The target is a helix-turn-helix domain-containing protein from Gracilimonas, shown here in what may be a single domain: MKYDAELLEATSIVIRRLREEKGFSQEELAAQSGLSRSMIDRTERRERLPSLDVFLKLAPALETKASAIVSLIEKELEKKEGD
The starting binder is a nanobody, its residues numbered sequentially along the chain: QVQLQESGGGLVQAGGSLRLSCAASGQTDSIASMGWFRQAPGKEREFVALIKWSDGNTYYADSVQGRFTISRDNAETTVYLQMNSLKPEDTAVYYCAARVPDEDRPGRQIIYWGQGTQVTVSS

Co-folded model of the target and the binder:
Amino acid sequence: MKYDAELLEATSIVIRRLREEKGFSQEELAAQSGLSRSMIDRTERRERLPSLDVFLKLAPALETKASAIVSLIEKELEKKEGD
Amino acid sequence: QVQLQESGGGLVQAGGSLRLSCAASGQTDSIASMGWFRQAPGKEREFVALIKWSDGNTYYADSVQGRFTISRDNAETTVYLQMNSLKPEDTAVYYCAARVPDEDRPGRQIIYWGQGTQVTVSS
Repeated sequence: MKYDAELLEATSIVIRRLREEKGFSQEELAAQSGLSRSMIDRTERRERLPSLDVFLKLAPALETKASAIVSLIEKELEKKEGD
Repeated sequence: QVQLQESGGGLVQAGGSLRLSCAASGQTDSIASMGWFRQAPGKEREFVALIKWSDGNTYYADSVQGRFTISRDNAETTVYLQMNSLKPEDTAVYYCAARVPDEDRPGRQIIYWGQGTQVTVSS
């Protein structure tokens, strides 16, 4: 099951980076977003791709907009295409 | 710079209550959030509760939801943690934390820690 492997990787990088920039643990981000810690951990471990509603919950907790998160993911995908 | 001073820890029987206080001083104008973490012997420090300054919203770890309440003083930069229905597993050193935006690295936050206050819940 490697469908969207590059997207899983890019999403993991962006979510982990944004969380770590705020100094949040996975549990703290989960509490603020109303998501399970497992959802955040699996996203960061590239085991799960967040749905749109998950991005919409993450964005306010990370003090940004979901569109900004997607833009950062697109930038990460561009880096991988340049390989 | 932000300095944090905790108080209110102590020994209490299971089922009892304690109220922790944390006063912030120094450059407190840009505090984005304050909260509580705890560390039991042999375990990693874990999140307990958080209050955001911008909207006053509160957030809790699952293990304390419904038993603990975080609140703030409107006039001072002080937060409280009301701990009800205490259990022996709540025994830990409780640390106050404050997050401040990093002026030198946009998007990042600096976290300041208090010295910690011991809470012991006997069975």

Structures and outcomes alike were computed, not measured: the effect of each sequence change was inferred from how favorably a structure prediction model judged the interface.

The first round tested L50M/R99Q, one substitution in CDR2 and one in CDR3. With the starting design as the baseline, the pair was predicted to lower affinity for the target by a large margin. The binder's R99 had hydrogen-bonded through its side chain to the backbone of the target's K22 and G23, lain against F24 and formed a salt bridge with E28, while L50 rested against Q32. The variant's placement was too uncertain for new contacts to be read. Glutamine is uncharged and cannot replace the salt bridge, a likely part of the loss, though the pair does not isolate it. The starting design remained the working design.

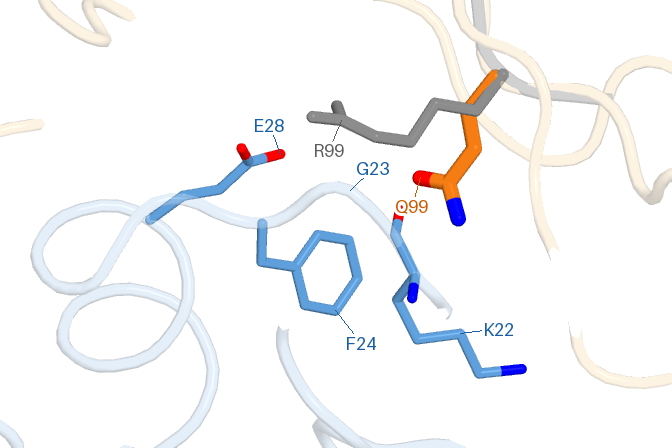
Close-up of R99Q laid onto the earlier design's pose, with the old side chain in gray, the new one in orange and target residues K22, G23, F24 and E28 in blue. Dashes in these pictures mark polar contacts in a single prediction; the text follows the consensus of the predictions, so the two can differ.

The second round returned to the same two positions with L50D/R99K. It was binding to the target that was assessed, and this variant was predicted to bind much less strongly than the working design. The contacts at stake were again those of L50 with the target's Q32 and of R99 with K22, G23, F24 and E28, and again the model gave no dependable arrangement to replace them. Lysine keeps the positive charge at 99, but aspartate puts a negative charge at 50, near the target's acidic E28, which may have contributed. The working design was unchanged.

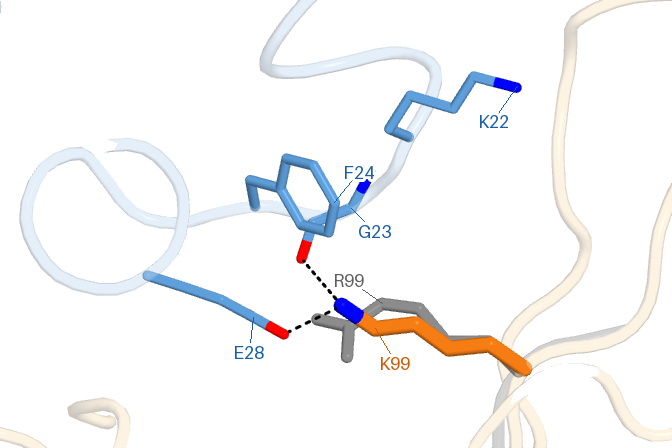
Close-up of R99K, with target residues K22, G23, F24 and E28.

Round three combined Y59V in CDR2 with Q109E in CDR3. Within the binding region of the binder, these substitutions were predicted to disfavor binding to the target strongly. Y59 had lain against the target's A31 and Q32. Q109 had shared a backbone-to-backbone hydrogen bond with E21 and touched K22. No trustworthy pose emerged for the variant, so the fate of these contacts is unknown. Valine offers a smaller surface than tyrosine, and glutamate adds a negative charge beside E21; either could plausibly hurt. The working design stayed as it was.

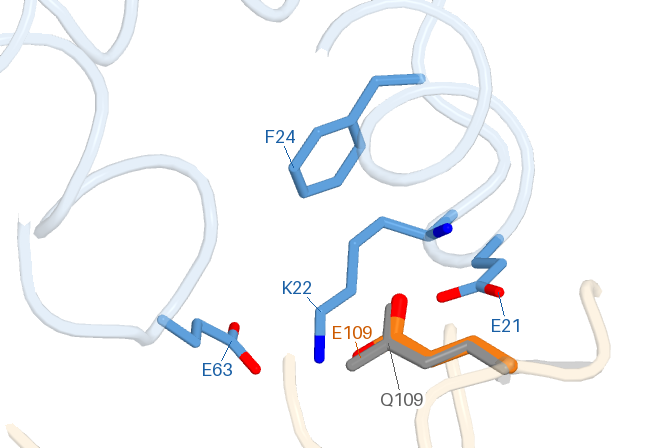
Close-up of Q109E laid onto the earlier design's pose, with target residues E21, K22, F24 and E63.

Round four tested N57K in CDR2 with Q109Y in CDR3. With the working design as the baseline, the pair was predicted to raise affinity for the target by a large margin. N57 had no steady contact with the target, and neither did K57. At 109, the tyrosine lay against the target's K22 and E63 and hydrogen-bonded to E63, in place of glutamine's contacts with E21 and K22. The neighboring R108 gained a salt bridge with E21, while R99 lost its hydrogen bond to the backbone of K22. A large aromatic side chain that can also hydrogen-bond seems well suited to this spot, although N57K may have contributed. This variant became the working design.

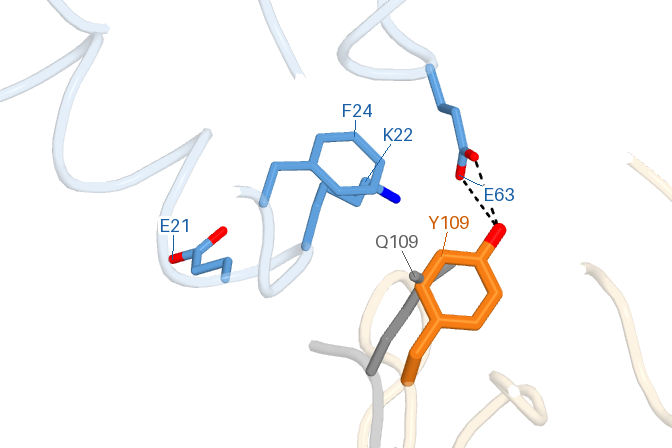
Close-up of Q109Y, with target residues E21, K22, F24 and E63.

Round five changed two CDR3 positions at once, R99G/Y109N. The variant was assessed for binding to the target and predicted to bind far less strongly than the working design. R99 had been hydrogen-bonding to the backbone of the target's G23, touching F24 and pairing with E28; Y109 had engaged K22 and E63. The model could not settle the variant's pose. Glycine has no side chain with which to make the contacts of R99, and asparagine is much smaller than tyrosine, so both changes probably removed useful surface. The working design carried on.

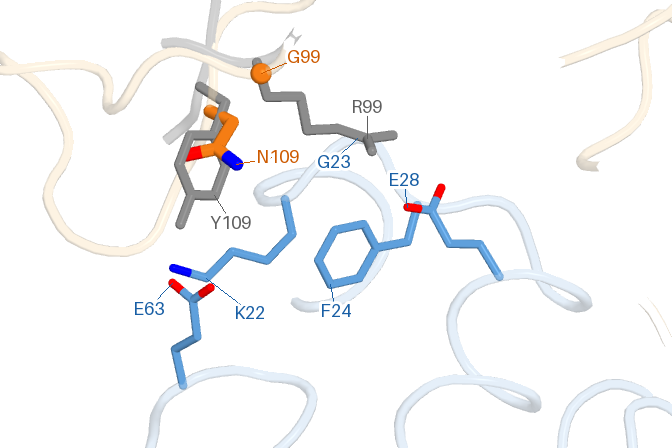
Close-up of R99G and Y109N laid onto the earlier design's pose, with target residues K22, G23, F24, E28 and E63.

Round six paired Y59W in CDR2 with R99Y in CDR3. These substitutions within the binding region were predicted to have a strongly unfavorable influence on binding to the target. Y59 had rested on the target's A31 and Q32, and R99 had combined its G23 hydrogen bond and F24 contact with the E28 salt bridge. The variant's interface could not be modelled reliably. Tyrosine at 99 could in principle still meet F24, but it carries no positive charge for E28, which may account for some of the loss. The working design was kept.

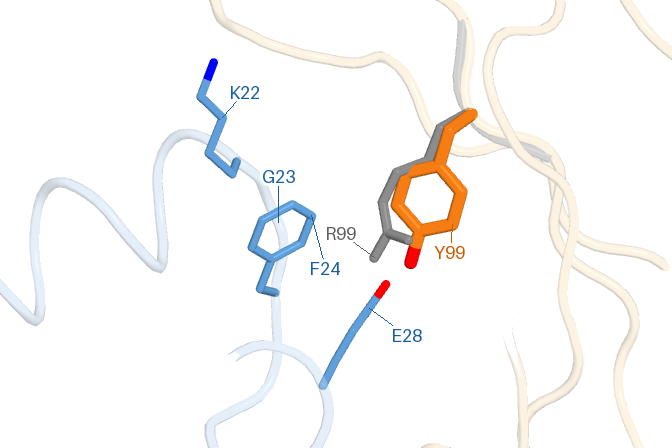
Close-up of R99Y laid onto the earlier design's pose, with target residues K22, G23, F24 and E28.

Round seven tested L50P in CDR2 with R108K in CDR3. Against the working design, the pair was predicted to lower affinity for the target greatly. Here the new contacts could be followed. P50 lay against the target's E28 instead of Q32, and K108 still touched E21 but without the salt bridge R108 had made. The binder's K52 also lost its hydrogen bond to Q32. In return, R99 regained its bond to the backbone of K22, and Y109 gained a backbone-to-backbone bond with E21. These gains evidently did not compensate in the model; proline's rigidity may have disturbed CDR2. The working design was retained.

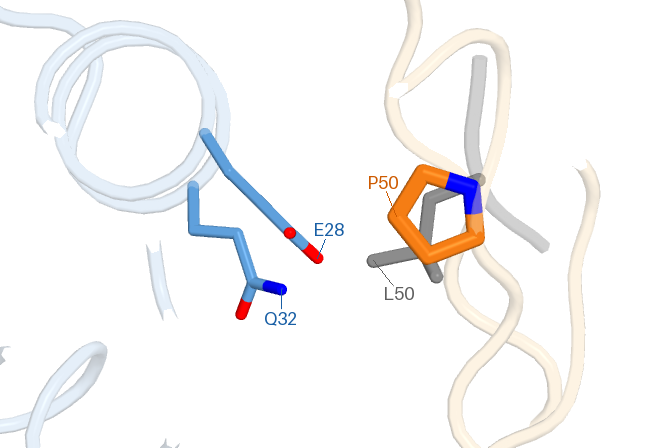
Close-up of L50P, with target residues E28 and Q32.

Round eight took R99K/Y109L, both in CDR3. Assessed for binding to the target, this variant was predicted to be much weaker than the working design. R99 had bound the backbone of the target's G23, touched F24 and paired with E28, and Y109 had contacted K22 and hydrogen-bonded to E63. The replacement pose was not credible enough to interpret. Leucine is nonpolar and cannot supply the hydrogen bond to E63, a probable cost, but the change at 99 came with it. The working design stood.

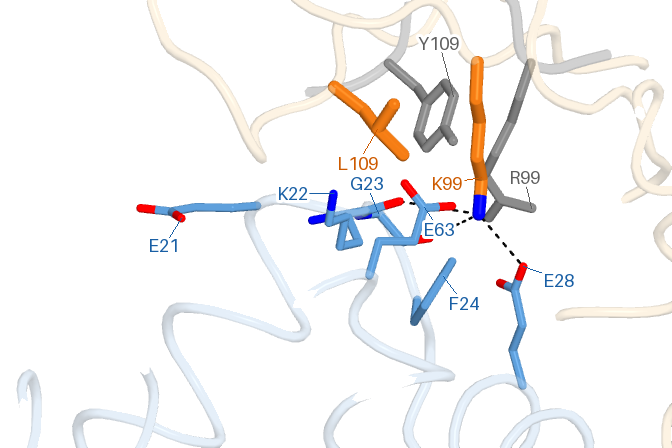
Close-up of R99K and Y109L, with target residues E21, K22, G23, F24, E28 and E63.

Round nine joined Y59W in CDR2 to G107H in CDR3. Within the binding region, the pair was predicted to disfavor binding to the target by a wide margin. Yet W59 still lay against the target's A31 and Q32, as Y59 had, and H107 kept the backbone hydrogen bond to K22 that G107 had made. The listed loss was elsewhere: K52 no longer hydrogen-bonded to Q32. Both new side chains are bulkier, so crowding is possible, but the contacts explain only part of so large a predicted drop. The working design did not change.

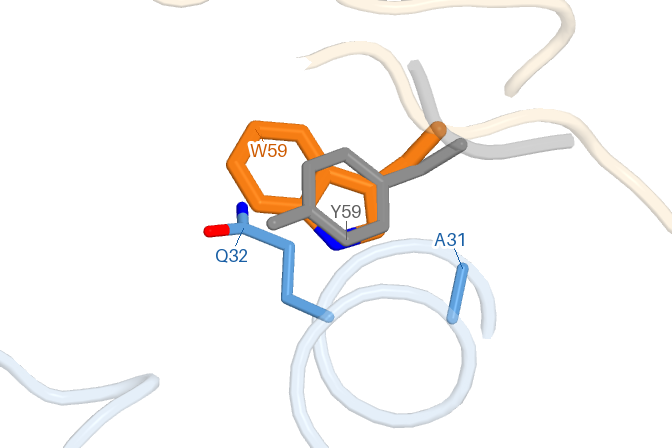
Close-up of Y59W, with target residues A31 and Q32.

Round ten replaced two CDR3 arginines together, R99F/R108Q. With the working design as the baseline, the expected affinity for the target was far lower. R99 had been paired with the target's E28 while also reaching G23 and F24, and R108 had rested on E21 and formed a salt bridge with it. The variant gave no interpretable interface. Phenylalanine and glutamine are both uncharged, so two attractions to acidic target residues were removed at once, a reasonable but unisolated explanation. The working design was left alone.

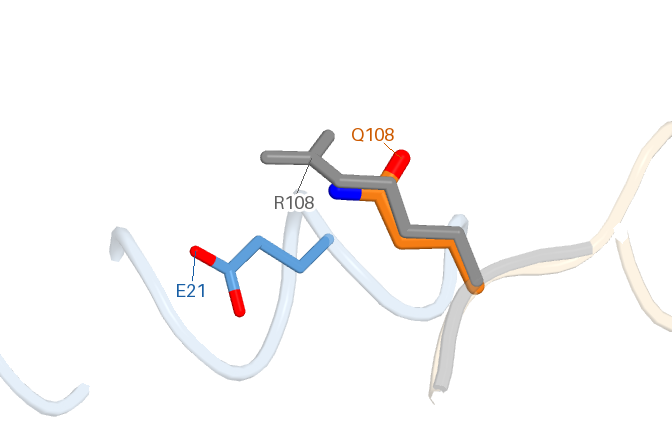
Close-up of R108Q laid onto the earlier design's pose, with target residue E21.

Round eleven tested S33N in CDR1 with S54K in CDR2. The variant was assessed for binding to the target and predicted to bind plainly more strongly than the working design. Neither serine had a steady contact with the target, and neither N33 nor K54 acquired one. The contacts therefore do not explain the predicted gain. One possibility is a longer-range attraction between the added lysine and the acidic residues of the target's surface, but the pair leaves the share of each substitution open. This variant became the new working design.

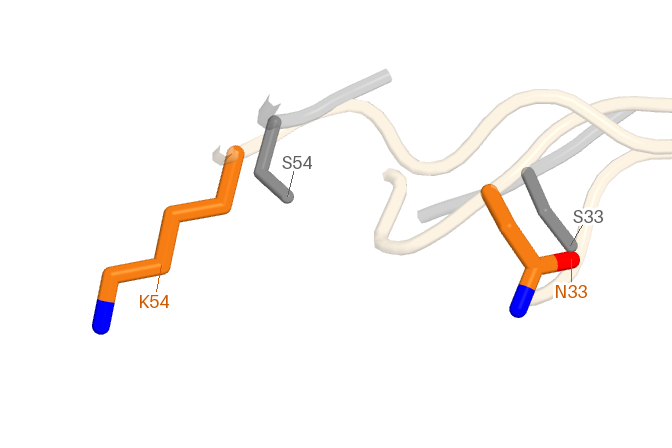
Close-up of S33N and S54K, with no target residue close enough to be drawn.

Round twelve combined L50E in CDR2 with R99H in CDR3. Within the binding region, these substitutions were predicted to disfavor binding to the target severely. L50 had rested against the target's Q32, while R99 had bridged to E28, hydrogen-bonded to the backbone of G23 and touched F24. No firm pose was available for the variant. Glutamate, like the aspartate tried earlier, places a negative charge at 50 near E28, which probably does not help; the histidine may have added its own cost. The working design remained in place.

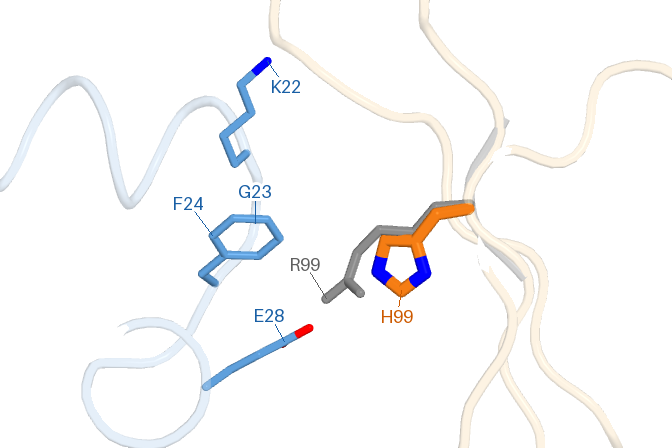
Close-up of R99H laid onto the earlier design's pose, with target residues K22, G23, F24 and E28.

Round thirteen changed CDR3 through R99K/R108H. Relative to the working design, affinity for the target was predicted to fall heavily. K99 kept the hydrogen bond to the backbone of the target's G23 and the salt bridge with E28, but no longer touched F24. H108 still lay against E21, as R108 had. The binder's pose shifted, and Y109 lost its packing against E63. Charge at 99 was thus preserved without preserving predicted binding, which suggests that arginine's larger side chain also matters, though R108H clouds the comparison. The working design was carried forward unchanged.

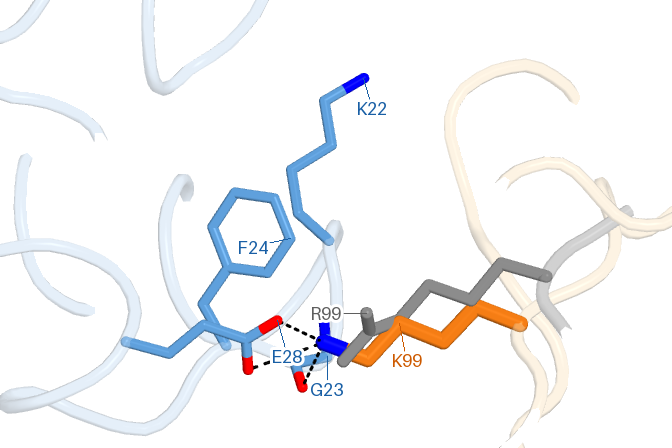
Close-up of R99K, with target residues K22, G23, F24 and E28.

Round fourteen tested G56D in CDR2 with I110K in CDR3. The variant was predicted to bind the target about as strongly as the working design. Neither original residue had a steady contact with the target, and neither replacement gained one. The two substitutions add opposite charges, so small effects could have offset each other; the result shows only that the pair was tolerated in the model. With no predicted advantage, it was not adopted.

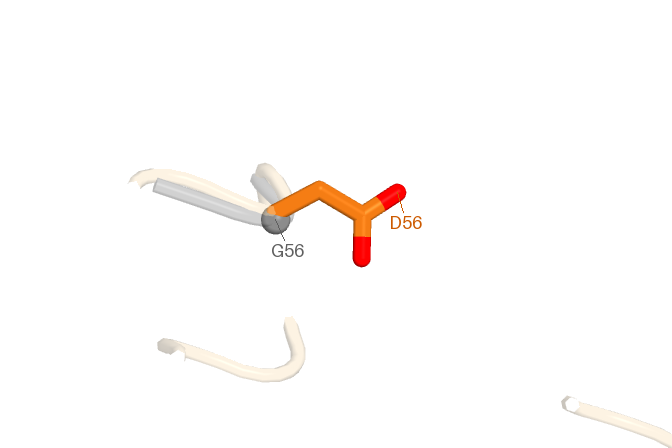
Close-up of G56D, with no target residue close enough to be drawn.

Round fifteen took P106G/Y109R, both in CDR3. Within the binding region, the pair was predicted to have a markedly unfavorable influence on binding to the target. P106 had no steady contact, and nor did G106. Y109 had lain against the target's E63 and hydrogen-bonded to it; R109 formed a salt bridge with E63 and a backbone-to-backbone bond with E21, but also sat against K22. F37 gained contact with E28, while G107 lost its backbone bond to K22. Placing arginine beside the like-charged K22 may offset the attraction to E63. The working design was kept.

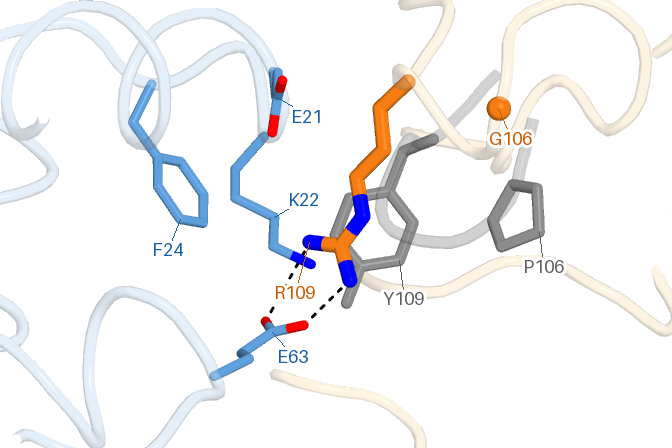
Close-up of P106G and Y109R, with target residues E21, K22, F24 and E63.

Round sixteen paired two CDR2 substitutions, L50M/Y59V. With the working design as the baseline, the pair was predicted to lower affinity for the target, a plain loss rather than a drastic one. M50 made only marginal contact with the target's E28 and Q32, where L50 had rested more firmly on Q32. V59 still touched A31 and Q32, and K52 lost its hydrogen bond to Q32. Valine's smaller size may weaken the contact at 59, but the two changes cannot be separated. The working design persisted.

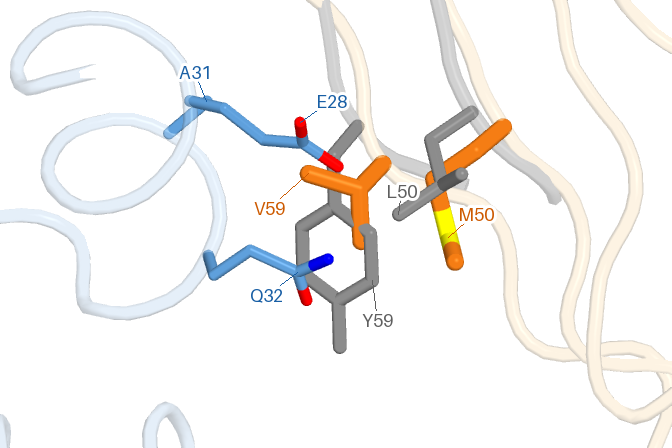
Close-up of L50M and Y59V, with target residues E28, A31 and Q32.

Round seventeen tested G107P/R108H in CDR3. Assessed for binding to the target, the variant was predicted to be far weaker than the working design. G107's backbone bond to the target's K22 disappeared, and P107 instead lay against E63 and T64. H108 hydrogen-bonded to E63, where R108 had rested on E21. The pose shifted: N33 gained a bond to Q32, F37 touched E28 and L50 reached A31, but K52 lost its bond to Q32, Y59 its contact with Q32, and R99 its salt bridge with E28. Losing that charge pairing probably outweighed some of the gains. The working design was not replaced.

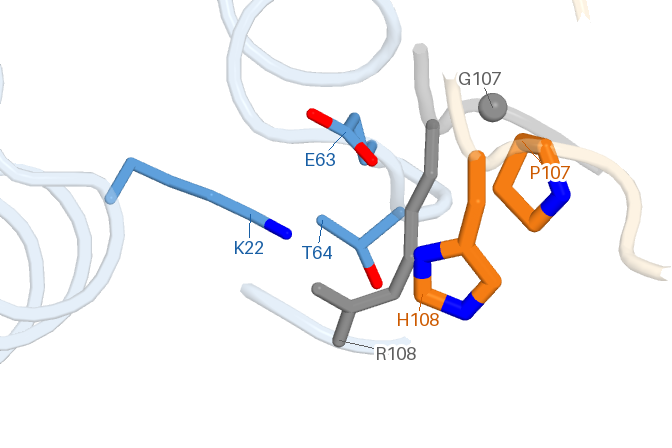
Close-up of G107P and R108H, with the old binder laid onto the new pose and target residues K22, E63 and T64.

Round eighteen made two outwardly conservative CDR3 changes, R108K/Y109F. They were predicted to disfavor binding to the target strongly. R108 had lain against the target's E21, and Y109 had both touched E63 and hydrogen-bonded to it. The model offered no secure pose for the variant. Phenylalanine retains the aromatic ring but lacks the hydroxyl group, so it cannot make the side-chain hydrogen bond to E63; this is a likely cost, with R108K as a possible second. The working design was unaltered.

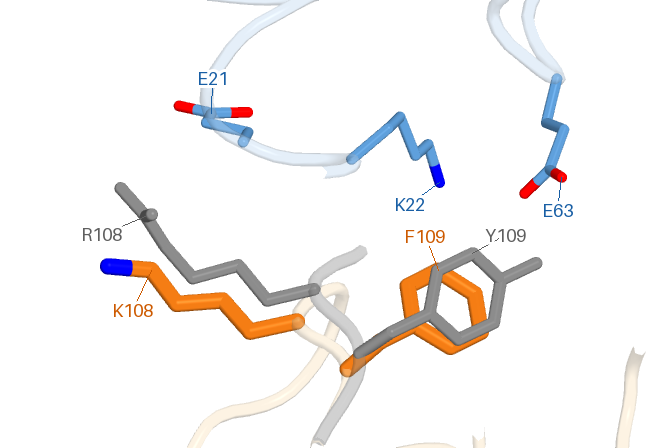
Close-up of R108K and Y109F laid onto the earlier design's pose, with target residues E21, K22 and E63.

Round nineteen combined L50F in CDR2 with G107S in CDR3. Against the working design, predicted affinity for the target was plainly lower. F50 touched the target's E28 as well as Q32, and S107 kept the backbone bond to K22. Elsewhere F37 met E28, R99 regained its bond to the backbone of K22, and R105 formed a salt bridge with E21. The contacts do not explain the loss: more of them appeared, yet predicted binding weakened. The working design was retained.

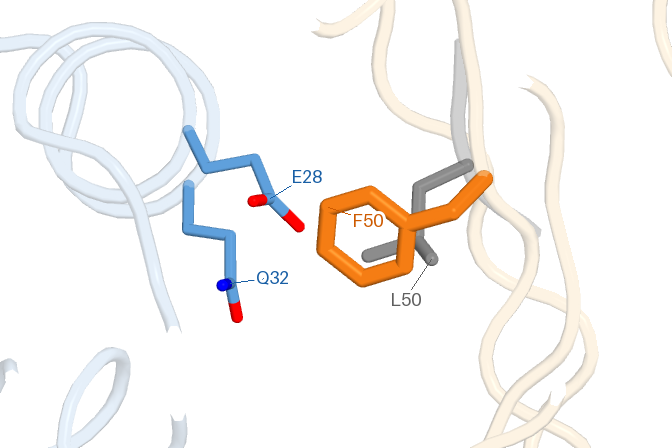
Close-up of L50F, with target residues E28 and Q32.

The best design overall was therefore the one that emerged from round eleven, carrying S33N, S54K, N57K and Q109Y. It was predicted to bind far more strongly than the starting design, with a moderately confident modelled interface: QVQLQESGGGLVQAGGSLRLSCAASGQTDSIANMGWFRQAPGKEREFVALIKWKDGKTYYADSVQGRFTISRDNAETTVYLQMNSLKPEDTAVYYCAARVPDEDRPGRYIIYWGQGTQVTVSS

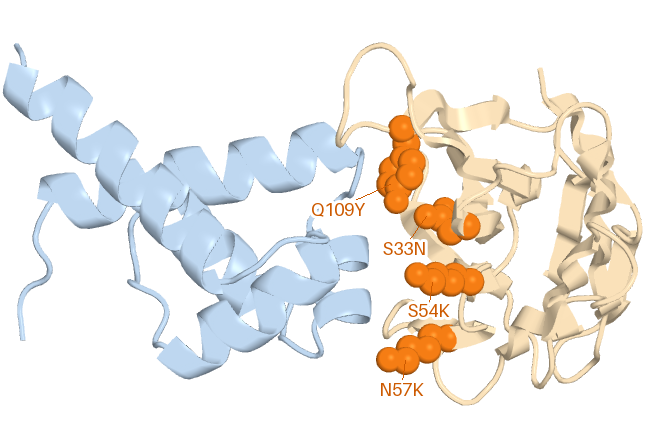
The whole final complex, with the target in pale blue, the binder in pale orange and the side chains that differ from the start as orange spheres.

What this target appears to want is a binder that answers its acidic surface with well-placed positive charge and fitted aromatic contacts. The predictions favor arginine at 99, where it meets the target's G23, F24 and E28. Glutamine, lysine, glycine, tyrosine, phenylalanine and histidine all accompanied large predicted losses there, though always alongside another change. They also favor arginine at 108, near E21; lysine, glutamine and histidine fared badly in combination. At 109, tyrosine is the best-supported choice, offering both an aromatic surface and a hydrogen bond to E63.

In CDR2, the predictions favor keeping leucine at 50 and tyrosine at 59, against Q32 and A31. No replacement at either position helped, but none was tested alone. K52 deserves protection too: its bond to Q32 vanished in several variants that scored worse in the model, and in the final model it also pairs with E63. Glycine is the safer choice at 107, since histidine and serine preserved its backbone bond to K22 without preserving predicted binding. F47, which contacts E27, E28 and A31, was never varied, so its importance is untested.

Away from direct contact, lysines at 54 and 57 were compatible with predicted gains, but their separate effects remain unknown. The main things to avoid, as far as the predictions go, are negative charge facing the target's glutamates, loss of the arginines, and the assumption that a longer list of contacts must mean a higher predicted affinity.